Designing a minibinder for a plasmid stabilization protein

The surface to be covered on this plasmid stabilization protein is mostly helical, with a short stretch of strand at one edge. It mixes hydrophobic side chains and small alanines with polar and charged groups.

The target sequence: MIYRVIVTARANADTIEAFRFKIEQSTQAAARWLAGLEKAIAKLSKFPERHPVAEEESERLGITLRQMIYGKKPGTYRLLFSIEDDAVVLHFIRHSARNLIDPGED

The starting binder, 90 residues long: EEELEFDFDKPHPPSEISRFARELLERWKRRMQRQKAALAAAVAAGRRSRDEDLSPEEVERENAELMRIINEILAELEELERLLEELEAQ

Here is the predicted structure of the unmutated complex.
């Protein structure tokens, strides 16, 4: 089954924030990262259930979130998504060393 | 939409890399503009979110927050495009 992939406004914001961070280091690295991210997101359309559940984040948010690891260490990112009927909804894109929710938010 | 191709394994002048990065950002900008238009149309039509239990005030608040986020993303994309144009000119 092929799922529609929906990227939320929050996930788009996460993407651009990460891109801005990377472009300060290298324009080539940032471009490579963003192009690869588009391909990784597209892969969520098939067999999204094969990706492991993000247990802590799922419990915190009250919905089942799964994660896909993108990138090469030490700068990997977690793509946090849910599976809904005929769609995969990508909610967050977070650097692997960061919390899902920033400190100081509820 | 057409997938953008670029061979990062070959040497390229910095200006070519910056141009490709700008093309990627322009693609994201167009997607964000489409999401903004779709949200505006849904607001004008008075359509509810998938959660049928939301009150009209909750729906309005949610839509305003989404619009704010989208506009912030668009502003960031404009700034990044300007930065890449400056790097390309060097």
């Amino acid at each position: 089954m092929i799922y529609r992939v929906i990227v939320t406004a929050r996930a788009n914001a996460d993407t651009i924030e990460a891109f801005r961070f990377k472009i300060e280091q290298s324009t080539q690295a940032a471009a490579r990262w963003l192009a690869g991210l588009e391909k990784a997101i597209a892969k969520l359309s098939k067999f999204p259930e094969r990706h492991p559940v993000a247990e802590e984040e799922s419990e915190r948010l009250g919905i089942t979130l799964r994660q896909m690891i993108y990138g090469k260490k030490p700068g990997t990112y977690r793509l946090l998504f849910s599976i809904e009927d005929d769609a995969v909804v990508l909610h967050f894109i977070r650097h692997s060393a960061r919390n899902l929710i920033d400190p100081g938010e509820d | 939409e057409e997938e953008l191709e670029f061979d990062f394994d070959k040497p390229h002048p910095p200006s070519e890399i910056s141009r490709f990065a700008r093309e990627l950002l322009e693609r994201w900008k167009r997607r964000m503009q489409r999401q903004k238009a779709a949200l505006a149309a849904a607001v004008a039509a008075g359509r509810r979110s998938r959660d049928e239990d939301l009150s009209p005030e909750e729906v309005e608040r949610e839509n305003a927050e989404l619009m704010r986020i989208i506009n912030e993303i668009l502003a960031e994309l404009e700034e990044l495009e300007r930065l890449l144009e400056e790097l390309e000119a060097q």

The binder begins with a loop and two helices against this surface. Its loop and first helix cover the target from Thr27 to Glu38 and reach the strand at Val7, while its second helix runs along the target from Ala9 to Ile23. Every structure and binding effect here is a computed guess, presumably reasonable but never measured. Each round makes substitutions in the parent, the best design so far.

1. The binder gets aspartate in place of Phe8, phenylalanine in place of Glu76 and proline in place of Glu79. In the parent, loop residue Phe8 rests on target Gln28, Ala31 and Arg32. On the second helix, Glu76 grazes target Ile16 and Arg20, and Glu79 forms a salt bridge with that arginine. Computed binding goes down sharply, and no reliable pose emerges. Losing the loop's ring and putting proline in a helix are both plausible causes.

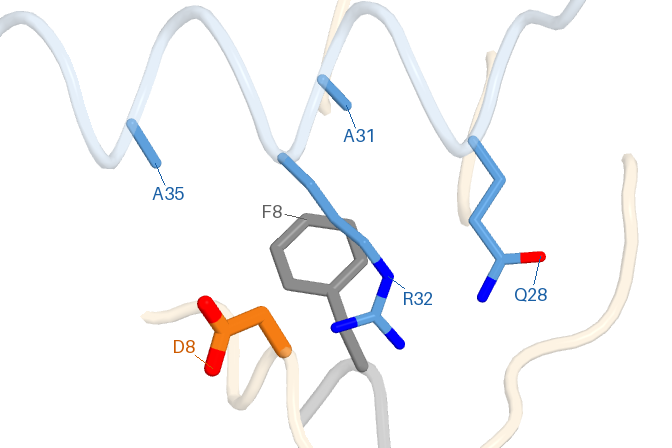
Aspartate (orange) in place of Phe8 (gray), with target Gln28, Ala31, Arg32 and Ala35 (blue). These views use one predicted model apiece and draw its polar contacts as dashes; the text follows the consensus of the predictions, so the two can differ.

2. Phenylalanine goes in place of Asp51, a binder loop residue with no lasting target contact. Predicted affinity increases, and this design becomes the parent. The new ring makes no lasting contact either, so the interface does not explain the gain.

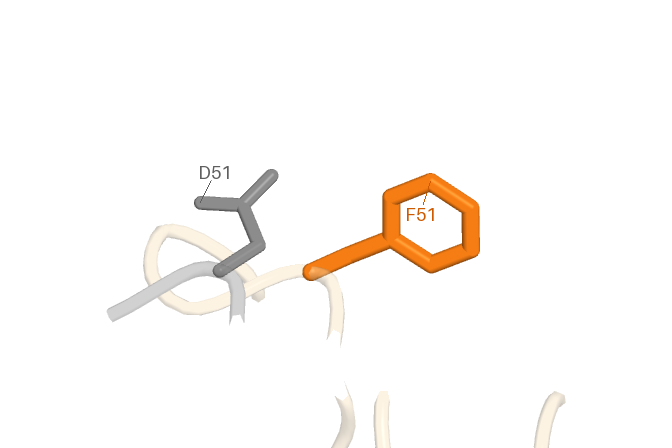
Phenylalanine in place of Asp51, with no target residue near enough to draw.

3. This round puts leucine in place of both Phe8 and Ile17. Phe8 lies against target Gln28, Ala31 and Arg32, and Ile17, on the first helix, against Thr27 and Gln28. The pair is expected to hurt badly. Leu8 still meets Ala31 and Arg32, but its backbone hydrogen bond moves from Arg32 to Gln28, and Leu17 loses Thr27. Shape probably matters at one or both sites, since both stay hydrophobic.

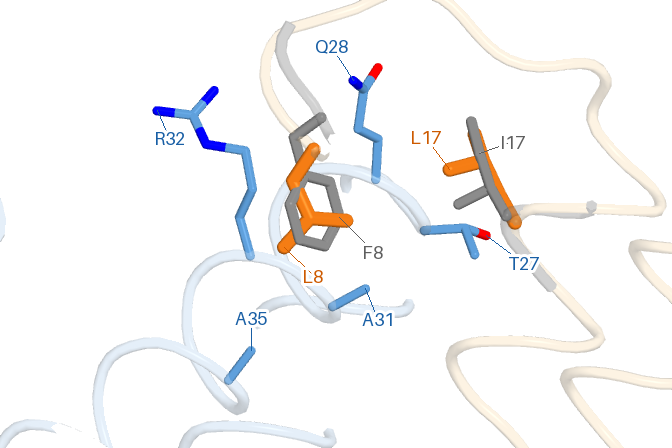
Leucine in place of Phe8 and Ile17, with target Thr27, Gln28, Ala31, Arg32 and Ala35.

4. Next come aspartate in place of Glu3, a loop residue off the interface, and glutamate in place of Gln35, which hydrogen-bonds from the first helix to the backbone of target Val7. Computed binding goes down. Glu35 only brushes target Val7 and Asn12, perhaps because glutamate lacks the hydrogen bond donor of glutamine's amide, though the substitutions are not tested separately.

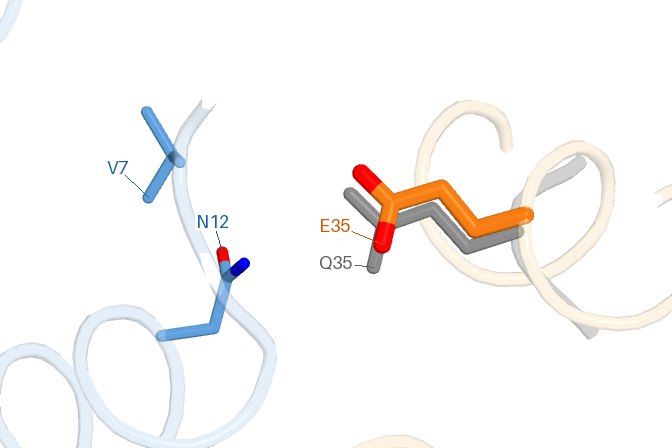
Glutamate in place of Gln35, with target Val7 and Asn12.

5. The binder's helices take lysine in place of Leu25, methionine in place of Ile70 and alanine in place of Leu87. Leu25 sits against target Phe19, while Ile70 and Leu87 skim Ala9 and Thr27, respectively. Predicted affinity decreases greatly, and the binder cannot be placed with confidence. A charge beside the target's phenylalanine is the likeliest culprit, but any of the three could contribute.

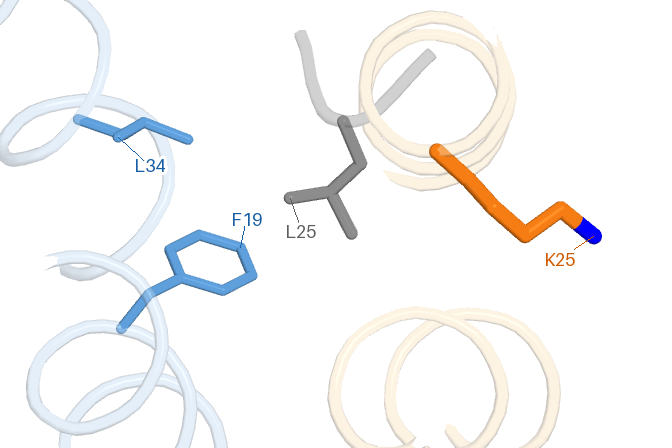
Lysine in place of Leu25, laid onto the parent's pose, with target Phe19 and Leu34.

6. Isoleucine goes in place of Phe6, alanine in place of Ser15 and glutamate in place of Ile69. Only Ile69, on the second helix, steadily touches the target, at Ala9. The set is expected to help and is carried forward. Glu69 hardly reaches Ala9, but binder Leu25 and Trp28 pick up target Leu34 and Leu37, respectively, while binder Arg31 loses its salt bridge to Glu38. The first helix may sit better, though no single substitution can take the credit.

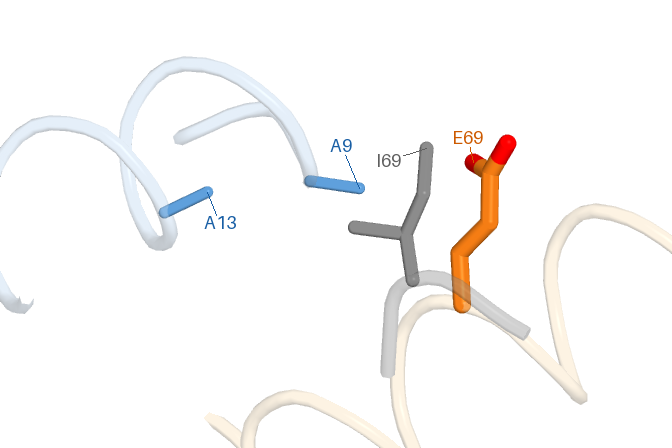
Glutamate in place of Ile69, with target Ala9 and Ala13.

7. This round tries threonine in place of Gln33, leucine in place of Glu62 and alanine in place of Ile70, all helical positions without steady target contacts. Computed binding stays about level, and the parent is kept. The new side chains also stay off the target, and salt bridges gained and lost elsewhere may cancel out.

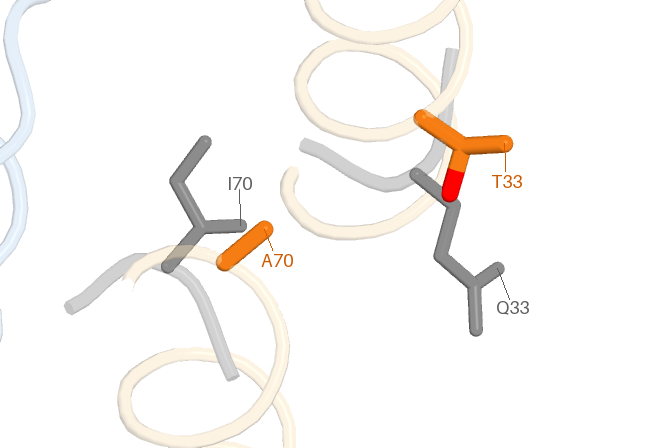
Alanine in place of Ile70 and threonine in place of Gln33, with no target residue in drawing range.

8. On the first helix, threonine goes in place of both Ser18, which grazes target Thr27, and Gln33, which is off the interface. Predicted affinity decreases steeply. Thr18 still grazes Thr27, but binder Leu25 and Trp28 lose target Leu34 and Leu37. Since Thr33 is part of the neutral set in round 7, suspicion falls on Thr18, whose branched side chain may disturb how the helix sits.

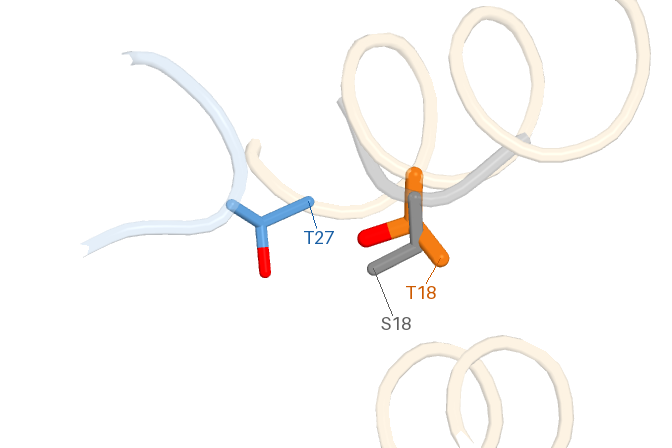
Threonine in place of Ser18, with target Thr27.

9. The second helix gets valine in place of Met67, which has no regular partner on the target. Predicted affinity is essentially unchanged, so the parent stays. Valine finds no partner either, which probably explains the indifference.

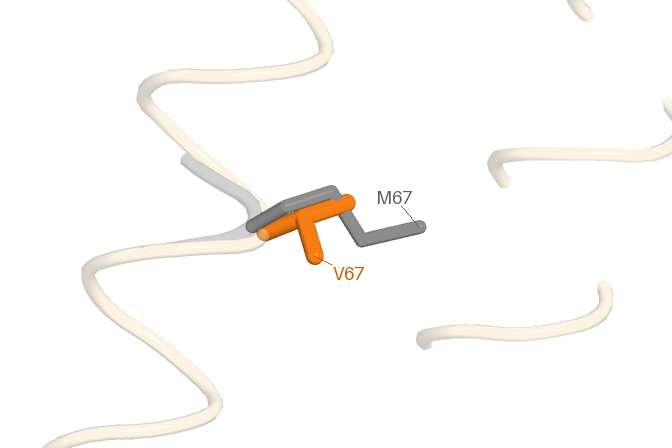
Valine in place of Met67, with no target residue close enough to show.

10. Tyrosine goes in place of His12, a binder loop residue without a stable target contact. Computed binding goes down a long way. Tyr12 brushes target Gln28, while binder Phe8 loses Gln28 and Ala31, and binder Glu5 loses its salt bridge to Lys39. The larger ring may be nudging the loop out of position.

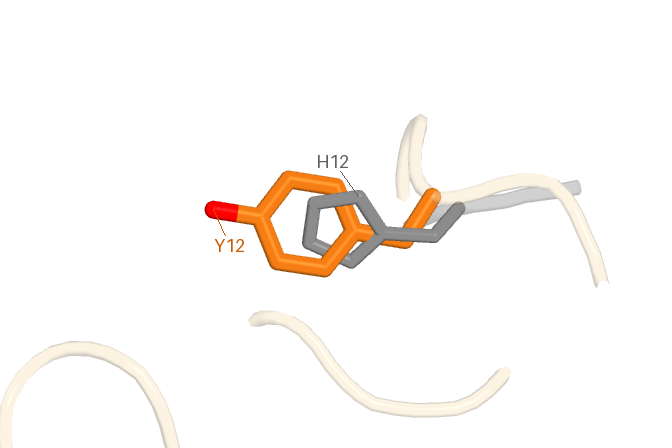
Tyrosine in place of His12, with no target residue near enough to draw.

11. The binder takes aspartate in place of Glu5, the loop's partner for target Lys39, and tyrosine in place of Leu77, which leans from the second helix onto target Ile16. Computed binding goes up, giving a new parent. Asp5 scarcely reaches Lys39, whereas Tyr77 keeps Ile16 and adds packing and a hydrogen bond with target Asn12. A ring tipped with a hydroxyl seems suited to this partly polar patch.

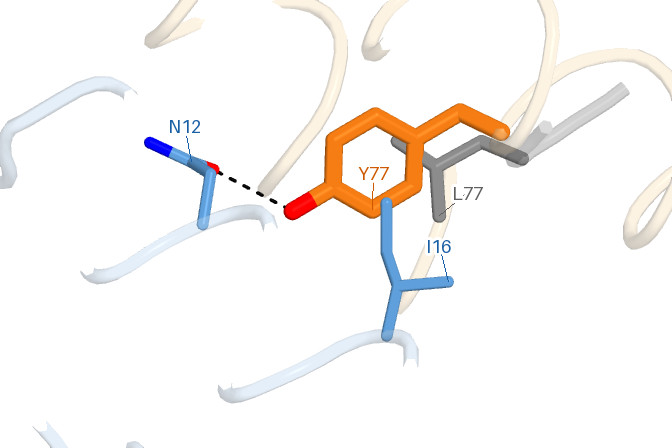
Tyrosine in place of Leu77, with target Asn12 and Ile16.

12. Leucine returns in place of Tyr77, the contact for target Asn12 and Ile16, while binder Asp5 stays. This is expected to hurt a great deal. Leu77 holds only Ile16. The comparison isolates the tyrosine and suggests that its reach to Asn12 drives the previous gain.

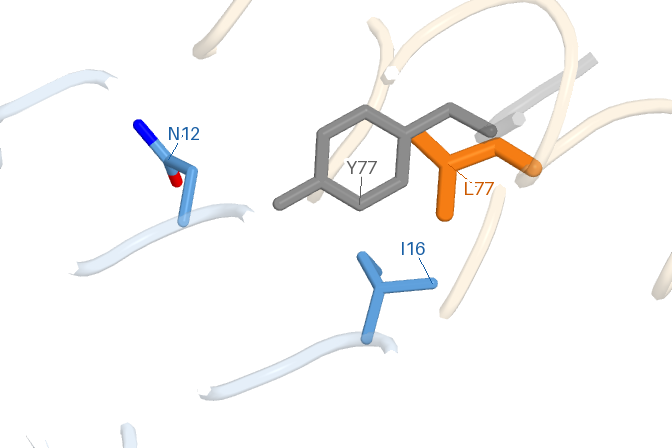
Leucine in place of Tyr77, with target Asn12 and Ile16.

13. Late in the second helix, glutamine goes in place of Leu84, which in this parent rests on target Phe19. Predicted affinity decreases sharply. Gln84 makes no lasting contact, the pose shifts, and binder Ile17 and Ile73 lose target Thr27 and Asn12. The leucine probably acts as a hydrophobic anchor that a polar amide cannot replace.

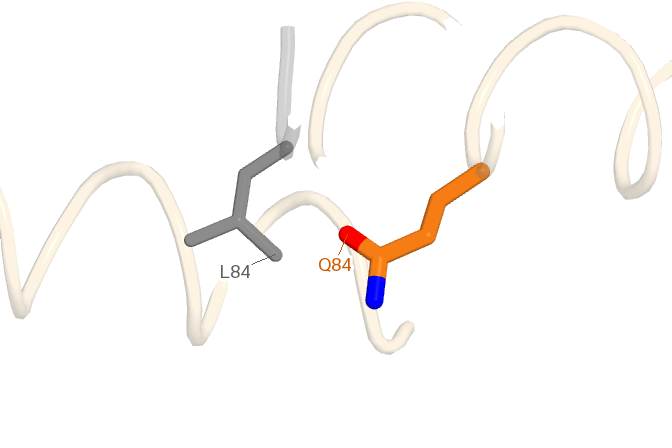
Glutamine in place of Leu84, with the parent laid onto the variant's pose and no target residue close enough to show.

14. This round puts alanine in place of Glu16, leucine in place of Glu62 and alanine in place of Glu86. None of these helical glutamates engages the target. Computed binding holds about steady, and the parent remains. The replacements also stay clear of the target, so these charges appear dispensable.

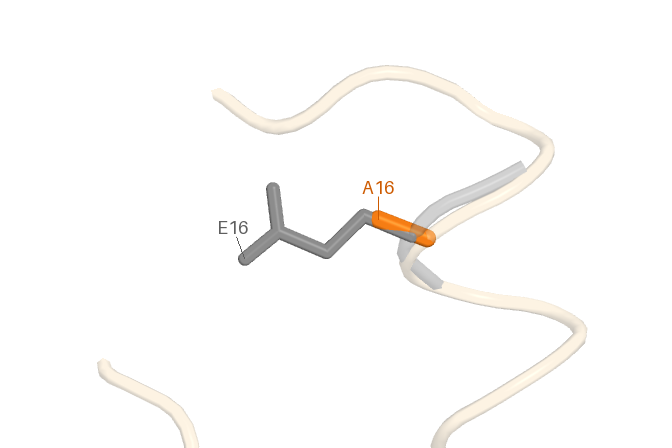
Alanine in place of Glu16, with no target residue in drawing range.

15. Leucine goes in place of Phe20, valine in place of Leu25 and alanine in place of Glu69. In the parent, Phe20 covers target Ala35, Leu25 meets Phe19 and Leu34, and Glu69 lies against Ala9. The set is expected neither to help nor to hurt, and is not kept. Leu20 leaves the target, Ala69 only skims it, and Val25 retains Phe19. New packing by binder Leu24 on Ala31 and Ile73 on Ile16 may compensate.

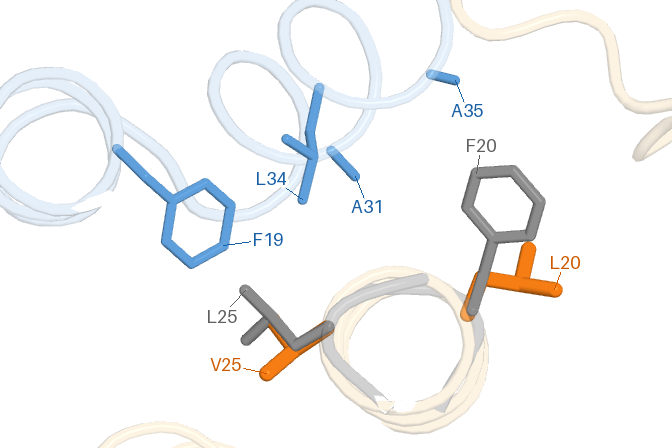
Valine in place of Leu25 and leucine in place of Phe20, with target Phe19, Ala31, Leu34 and Ala35.

16. The binder gets tyrosine in place of Arg27, glycine in place of Gln35 and isoleucine in place of Leu66. Arg27 forms a salt bridge with target Glu38, Gln35 bonds to the Val7 backbone, and Leu66 grazes Ala9. Predicted affinity hardly moves, and the parent stands. Tyr27 lies against Glu38, while Gly35 and Ile66 make no steady contact. New links from binder Trp28 and Arg31 to Glu38, and from Asp5 to Lys39, may offset the losses. Losing the Val7 bond may therefore not explain round 4 by itself.

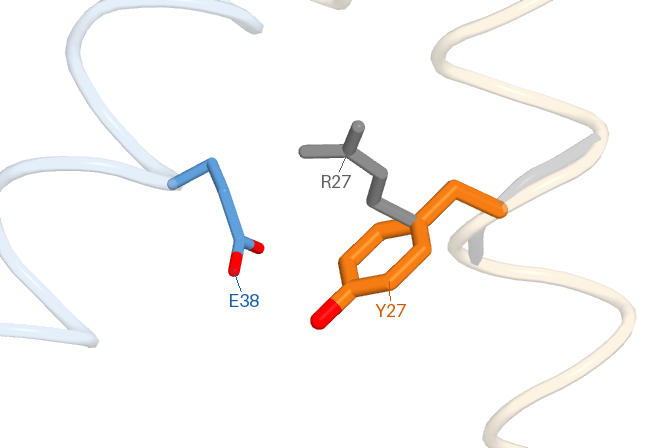
Tyrosine in place of Arg27, with target Glu38.

The best design comes from round 11, with predicted affinity far above the start. It carries Asp5, Ile6, Ala15, Phe51, Glu69 and Tyr77.

Its sequence: EEELDIDFDKPHPPAEISRFARELLERWKRRMQRQKAALAAAVAAGRRSRFEDLSPEEVERENAELMREINEILAEYEELERLLEELEAQ

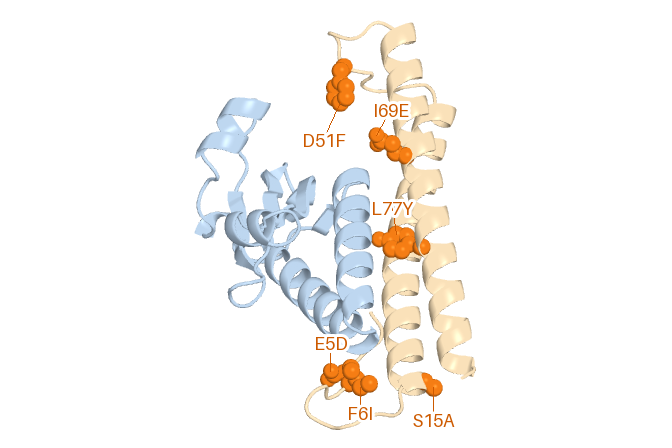
The final complex, with the target pale blue, the binder pale orange and side chains that differ from the start as orange spheres.

The predictions favor a broad hydrophobic face with well-placed polar groups. The clearest preferences are tyrosine at binder position 77, spanning target Asn12 and Ile16, and leucine at 84, against target Phe19. Combined substitutions also point to an aromatic ring at binder position 8, isoleucine at 17 and a nonpolar side chain at 25. Binder Leu24, Trp28, Ile73 and Leu80 fill out the modelled core but are never varied, and Glu76 and Glu79 pair with target Arg20.

Binder positions 20, 27 and 69 look more forgiving. The predictions argue against polar or charged replacements for the hydrophobic anchors, and probably against proline in the second helix. They also advise caution with extra bulk at binder positions 12 and 18, where a side chain that hardly meets the target may still unsettle those that do.